# Side-chain replacements in a minibinder against a phosphate ABC transporter substrate-binding protein

The target is a phosphate ABC transporter substrate-binding protein from unclassified Gammaproteobacteria.

Target sequence: MLSMLFMMSVFSVVLAEPDEEDTFYIIVNKNNSIETITIGQLSRVFTKKTKKFDNGVAALPIAQRASRSVTQLFNLRVLKKNAKQLKYYWSRKMFSGSSKPPKALSSDMEVEKFVASLQNAIGYVSQLPTSTQVKVLTVEP

Starting binder sequence: MDEWEILRRVLEEVWRRLPEARRRLPPFDLPDENDEEAREAIEERVAYLRRHDPEARRLMRRLVEEVLREDEEEEQ

The two are predicted to dock like this:
């Protein structure tokens, strides 16, 4: 008597994935020693109020172009600034010579590539990264 | 209008009001503000005037706020 193979169809419950437009992931180089970051630390790094993570490691913020929905989401949730407020913030910073906006790339893939090549880079993306040379940070309130 | 365009408008007004700044640091062609070369040119000129021309620096400080206010009014 042949044993019946128990083929359990894995019914993936299709969870309605969160709207990809409503989430972002913070990525750093895999060789970066940090594993977590707070919203406040992210804000200070991306507004260039600091050049370092709180543990003293250098931080190089990599943004995406303002037209990207992930950029608008990040700016509202992390920086607490709308497009007008951010425009005014950077205009004044550039005039005073204290800083200029982070480099703005045009896609998730470009951000992953930069972060993979630069140990001190930190960026945001709209989807989980595919490169093994980056890692996703845990973001804390 | 983005932050680079605001600075470009500030530079243009400085050049209009301060002929000596214009003579020392002439206008560049004004390509699309999304052009990386144009952004670098704006940054370099602002940095030069800020460091080396106190009259231009004082004027630019006032003009940033004026251009931002005008930009806000135009959006209404």
């Amino acid at each position: 008597m042949l044993s019946m193979l128990f083929m359990m169809s894995v019914f993936s419950v299709v969870l309605a994935e969160p709207d990809e437009e409503d989430t972002f992931y913070i990525i750093v180089n895999k060789n970066n020693s940090i594993e977590t970051i707070t919203i406040g630390q992210l804000s200070r790094v991306f507004t260039k109020k600091t050049k370092k993570f709180d543990n003293g490691v250098a931080a190089l913020p990599i943004a995406q172009r303002a037209s990207r929905s992930v950029t608008q989401l990040f700016n509202l949730r992390v920086l607490k600034k709308n497009a007008k407020q951010l425009k005014y913030y950077w205009s004044r910073k550039m005039f005073s010579g204290s800083s200029k906006p982070p480099k703005a790339l045009s896609s998730d893939m470009e951000v992953e590539k930069f972060v993979a090549s630069l140990q001190n880079a930190i960026g945001y993306v709209s989807q989980l990264p595919t490169s093994t040379q980056v890692k996703v940070l845990t973001v804390e309130p | 209008m983005d932050e680079w365009e605001i600075l470009r408008r500030v530079l243009e007004e400085v050049w209009r009001r301060l002929p000596e700044a214009r003579r020392r640091l002439p206008p560049f062609d004004l390509p699309d503000e999304n052009d990386e070369e144009a952004r670098e040119a704006i940054e370099e000129r602002v940095a030069y005037l800020r460091r080396h021309d106190p009259e231009a620096r004082r004027l630019m400080r006032r003009l940033v706020e004026e251009v931002l206010r005008e930009d806000e009014e135009e959006e209404q």

All structures and effects on binding described here are computed, not measured.

## I6Y/E72D

Mutant I6Y/E72D brings a predicted loss of affinity against the starting design. In the original binder, Ile6 in helix 1 rests against the target's Lys87, and Glu72 in helix 4 forms a salt bridge with the target's Lys84. The mutant cannot be placed reliably on the target, so its contacts offer no explanation. The starting design stays.

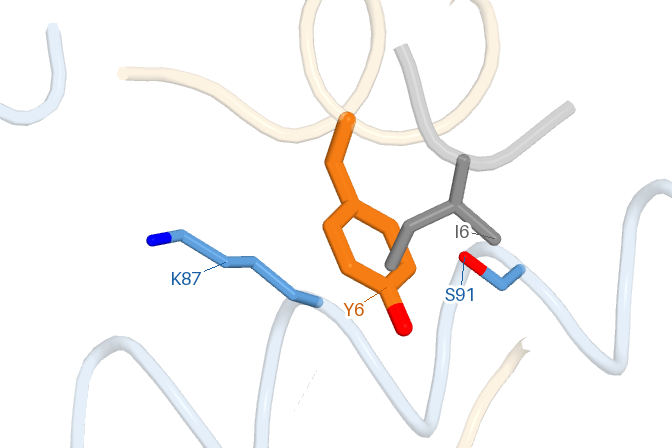
Position 6 in I6Y, with the old side chain in gray, the new one in orange and the target's Lys87 and Ser91 in blue. Here and below, any dashes link polar atoms that lie close in one sampled model; the description keeps to bonds found in a majority of the models.

## E65R

E65R is predicted to weaken binding relative to the starting design. The binder's Glu65, in helix 4, pairs with the target's Arg92. Reversing its charge plausibly turns attraction into repulsion, although the mutant's position is too uncertain to confirm this. Glu65 is retained.

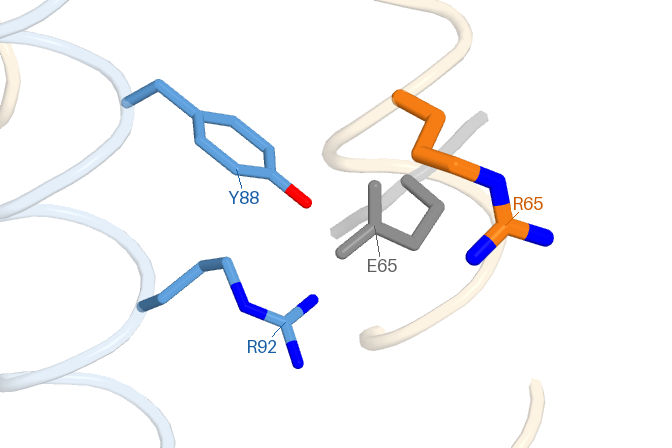
E65R beside the target's Tyr88 and Arg92.

## R57K/V64L

After R57K/V64L, modelled binding moves sharply upward, making this the best design so far. Both replacements lie in helix 4. Lys57, like the arginine before it, only grazes the target's Phe95. Val64 met Phe95 alone, whereas the longer Leu64 also reaches the target's Arg92, and the binder's Asp71 and Glu72 gain hydrogen bonds to the target's Tyr88. Better filling by leucine is a plausible cause, but the two replacements are not tested separately.

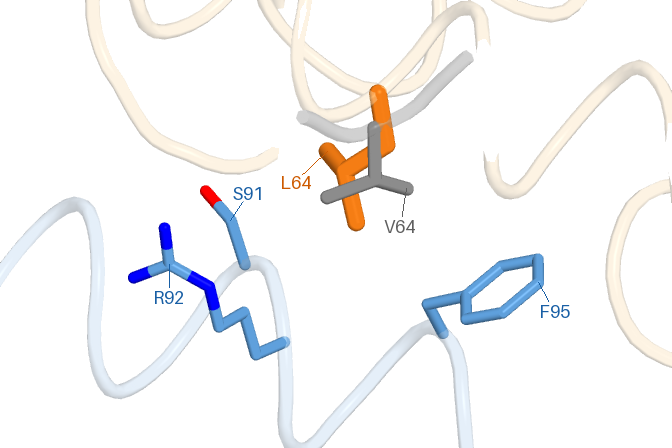
V64L with the target's Ser91, Arg92 and Phe95.

## M1F/L64F

Predicted binding of M1F/L64F trails far behind the best design so far, and the mutant is dropped. The binder's first residue keeps its backbone hydrogen bond to the target's Lys87. Phe64 adds the target's Ser91 to its neighbours, but the binder's Leu68 loses its backbone hydrogen bond to the target's Tyr88. The rigid ring may be too bulky, though M1F could also contribute.

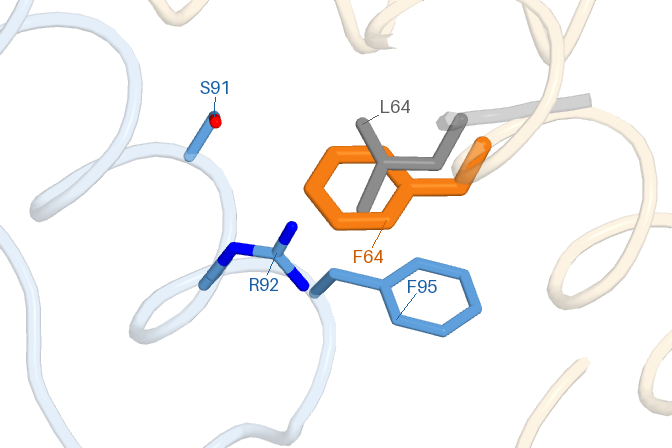
L64F against the target's Ser91, Arg92 and Phe95.

## E3I/R50H

E3I/R50H lowers predicted affinity, so neither replacement is kept. In helix 1, Glu3 lies across the target's Lys87, Trp90, Ser91, Met94 and Pro101; the shorter, branched isoleucine reaches only Lys87. In helix 3, His50 hydrogen-bonds to the target backbone at Ser96, whereas Arg50 did so at Phe95. Either change could account for the loss.

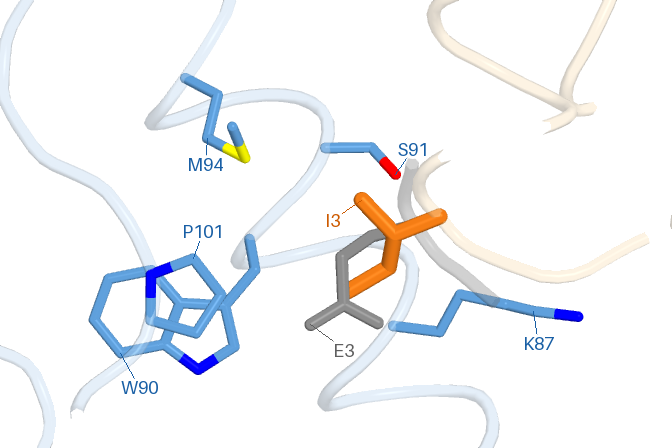
E3I near the target's Lys87, Trp90, Ser91, Met94 and Pro101.

## L7M

For L7M, the prediction is weaker binding than the best design so far. Leu7 in helix 1 meets the target's Met94, and methionine extends to Phe95 as well. However, the binder's Glu3 and Trp4 lose touch with the target's Trp90 and Pro101, respectively. The added reach seems to unsettle the start of the helix, and Leu7 stays.

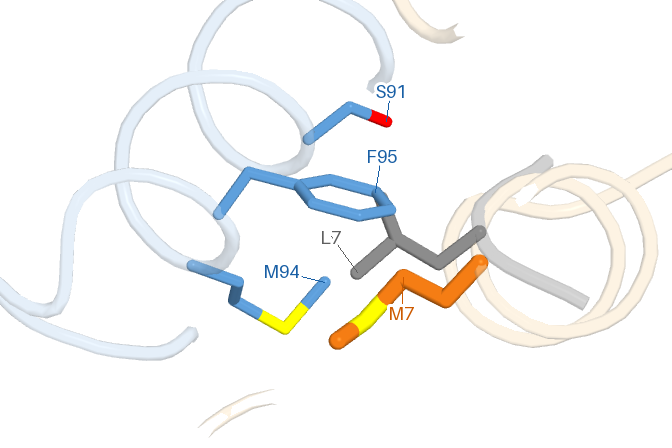
L7M with the target's Ser91, Met94 and Phe95.

## V46A/M60Q

With V46A/M60Q, computed binding falls steeply, and the pair is set aside. Val46 in helix 3 and Met60 in helix 4 both lean on the target's Phe95. Alanine has no lasting contact with the target, while glutamine keeps the contact but brings a polar amide to the ring. Both probably thin the nonpolar cover around Phe95.

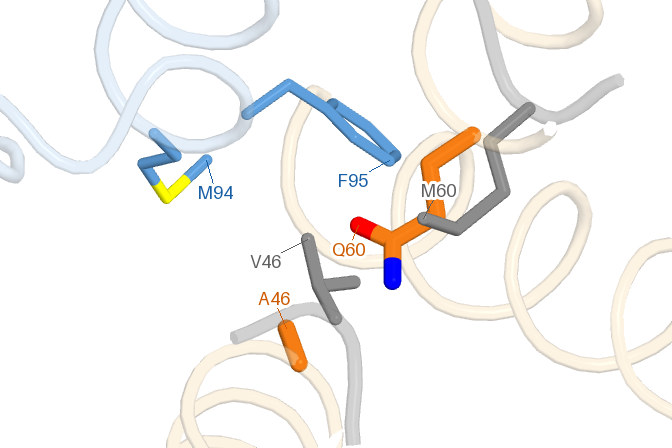
M60Q and V46A around the target's Met94 and Phe95.

## E3D/L7E

E3D/L7E is expected to bind far less well than the best design so far and is discarded. The binder's Asp3 retains only Lys87 of the target residues that glutamate touched. Its Glu7 sets a charge against the target's nonpolar Met94 and Phe95, which is probably costly, and its Trp4 comes away from the target's Met94 and Pro101.

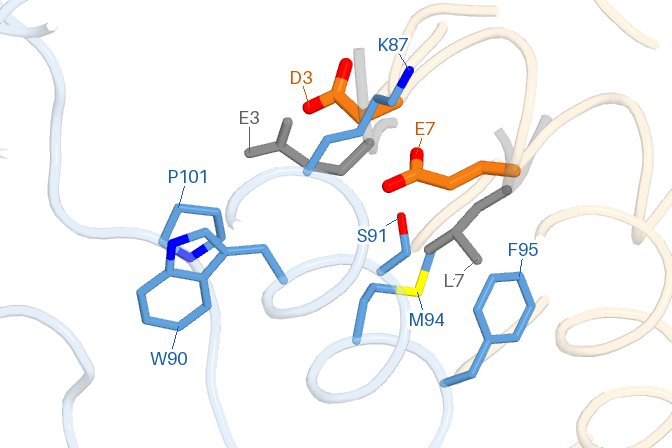
E3D and L7E with the target's Lys87, Trp90, Ser91, Met94, Phe95 and Pro101.

## R61G

R61G yields a predicted gain in affinity and becomes the best design so far. Arg61 in helix 4 lay against the target's Phe95, which glycine scarcely reaches. Elsewhere, the binder's Arg50 gains a hydrogen bond to the backbone of the target's Met94, and its Glu72 settles against the target's Tyr88. Glycine usually destabilizes helices, but here removing a bulky cation may let the binder sit more comfortably on this lysine- and arginine-rich surface.

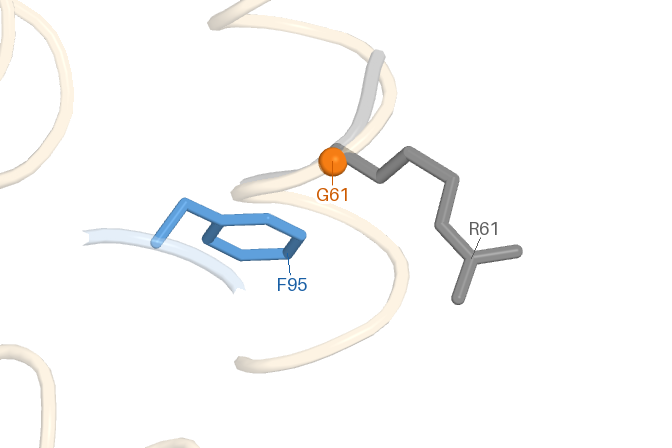
R61G next to the target's Phe95.

## E72D

E72D alone leaves predicted binding about unchanged, and Glu72 is retained. The binder's Asp72 preserves the contacts with the target's Tyr88 and adds a salt bridge to Lys84, while the binder's Arg50 loses its new hydrogen bond. This tolerance points to I6Y as the problem in the first mutant, although the surrounding sequence has since changed.

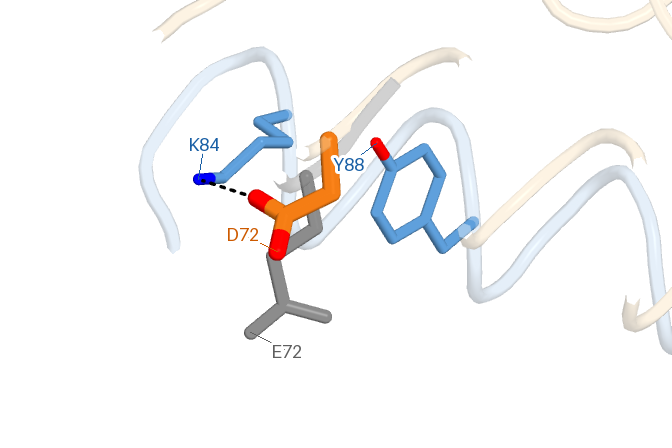
E72D with the target's Lys84 and Tyr88.

## L64F/E65L

Modelled binding drops far below the best design so far after L64F/E65L, which is not carried forward. The binder's Phe64 touches the same target residues as leucine, and the backbone hydrogen bond from its Leu68 to the target's Tyr88 again disappears. Leucine at binder position 65 cannot form the salt bridge with the target's Arg92. Crowding and the lost charge pair may both contribute.

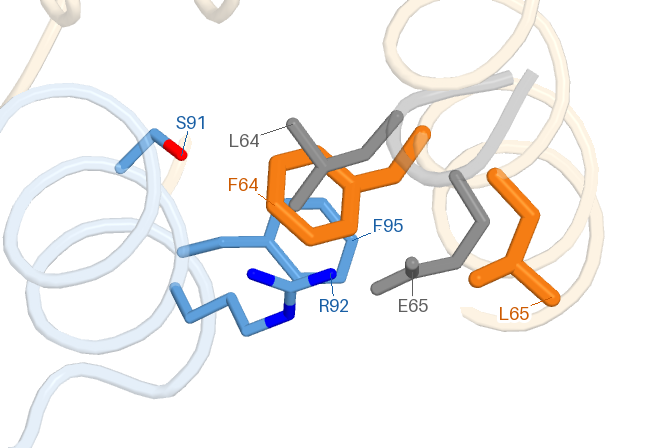
L64F and E65L near the target's Ser91, Arg92 and Phe95.

## L68I

Predicted binding of L68I surpasses that of the best design so far, and the mutant takes its place. Like leucine, this helix 4 isoleucine contacts the target's Tyr88 and Arg92, though the backbone hydrogen bond to Tyr88 is gone, so that bond seems dispensable. The binder's Ile6 now reaches the target's Ser91, and its Glu43 the target's Met94. Branching closer to the backbone may seat the helices better.

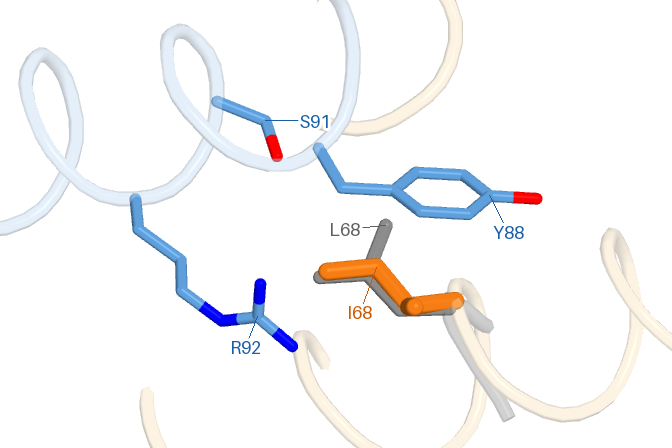
L68I beside the target's Tyr88, Ser91 and Arg92.

## E75P

E75P gives roughly equal predicted affinity and is not adopted. Glu75, at the end of helix 4, only brushes the target's Lys84 and Lys87. Proline makes no consistent contact, while the binder's Glu74 picks up a backbone hydrogen bond to Lys84. So near the chain's end, even a helix breaker probably has little to disrupt.

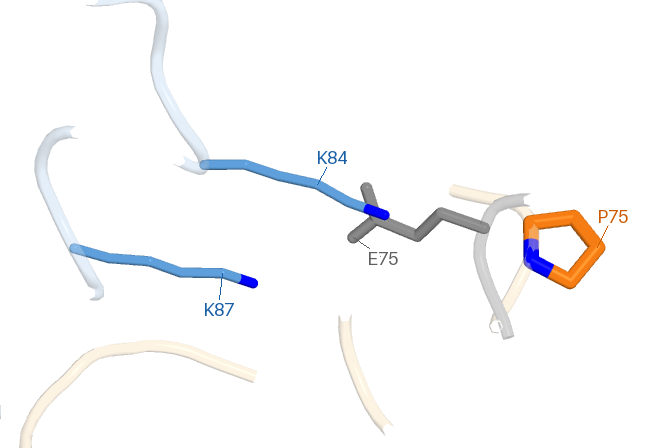
E75P near the target's Lys84 and Lys87.

## L64S/E65Q

L64S/E65Q is predicted to bind much more weakly than the best design so far and is rejected. The binder's small, polar Ser64 keeps the target's Phe95 but loses Ser91 and Arg92. Its Gln65, similar to glutamate in size but uncharged, hardly meets Arg92. The loss likely reflects poorer filling, the missing salt bridge, or both.

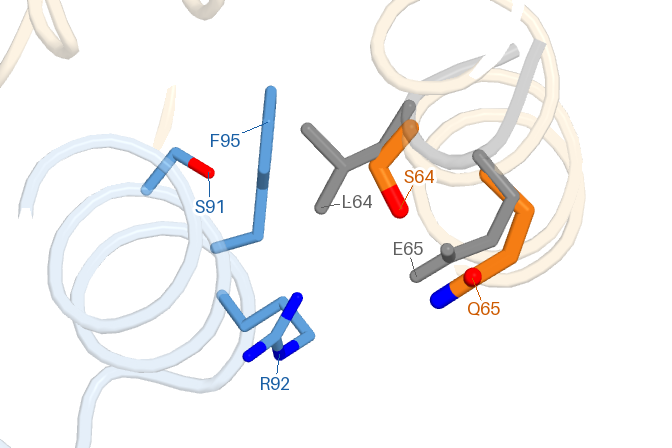
L64S and E65Q with the target's Ser91, Arg92 and Phe95.

## E3D

After E3D alone, computed binding moves strongly downward, so Glu3 stays. The binder's Asp3 still touches the target's Lys87, Trp90 and Met94 and makes a backbone hydrogen bond with Ser91, but it falls short of Pro101. The binder's Ile6 also loses the target's Lys87. Since the charge is unchanged, length appears to matter, consistent with the earlier isoleucine and aspartate mutants.

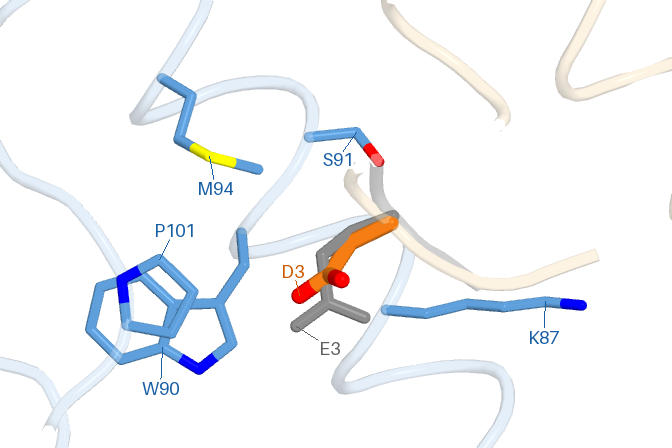
E3D with the target's Lys87, Trp90, Ser91, Met94 and Pro101.

## V46A/G61L

Predicted binding of V46A/G61L falls well short of the best design so far, and neither replacement is kept. The binder's Ala46 again loses the target's Phe95. Its Leu61 restores a contact with that ring, but its Ile6 separates from the target's Lys87 and Ser91. Both V46A mutants fare badly, which suggests that valine matters, though renewed bulk at position 61 may share the blame.

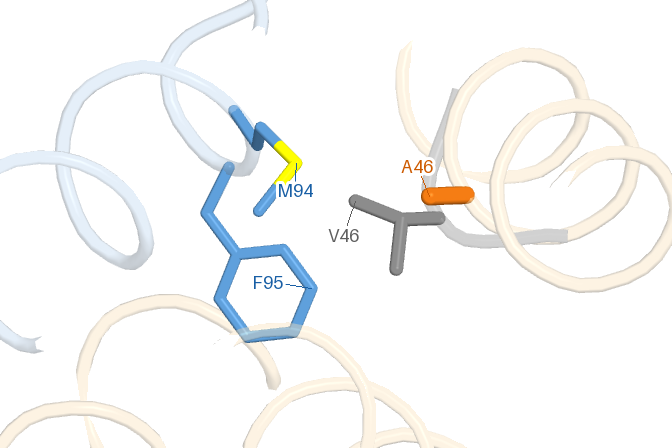
V46A near the target's Met94 and Phe95.

## The final design and what the target favors

The best design overall carries R57K/R61G/V64L/L68I. It has a confidently modelled interface and is predicted to bind far better than the starting design.

Final binder sequence: MDEWEILRRVLEEVWRRLPEARRRLPPFDLPDENDEEAREAIEERVAYLRRHDPEAKRLMGRLLEEVIREDEEEEQ

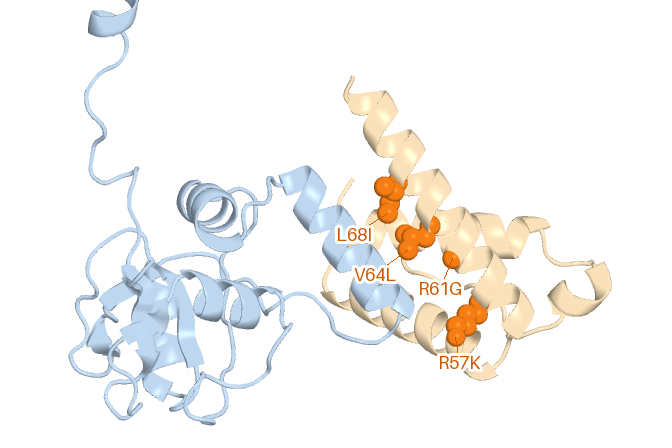
The whole final complex, with the target in pale blue, the binder in pale orange and the side chains that differ from the start as orange spheres.

The predictions favor a well-fitted nonpolar cover over the target's Met94 and Phe95, supplied by the binder's Trp4, Leu7, Val46, Met60 and Leu64. They prefer glycine to arginine at binder position 61, and isoleucine to leucine at position 68, against the target's Tyr88 and Arg92.

Around this core, they favor acidic binder residues facing the target's positive charges: Glu65 at Arg92, Asp71 at Lys87 and Glu43 at Lys100, though the last two are never varied. Binder position 3 does best with the full length of glutamate, while Arg50 bonds to the target's backbone. Positions 72 and 75 tolerate the replacements tried.

In the binder, the predictions argue against shortening Glu3, exchanging Leu7 for methionine or reversing the charge of Glu65. On evidence from paired replacements, they also discourage aromatic rings at positions 6 and 64, small or polar residues in the nonpolar cover, and an uncharged position 65. Fit appears to matter more than added contact with the target's Phe95, which several of the weaker mutants gain.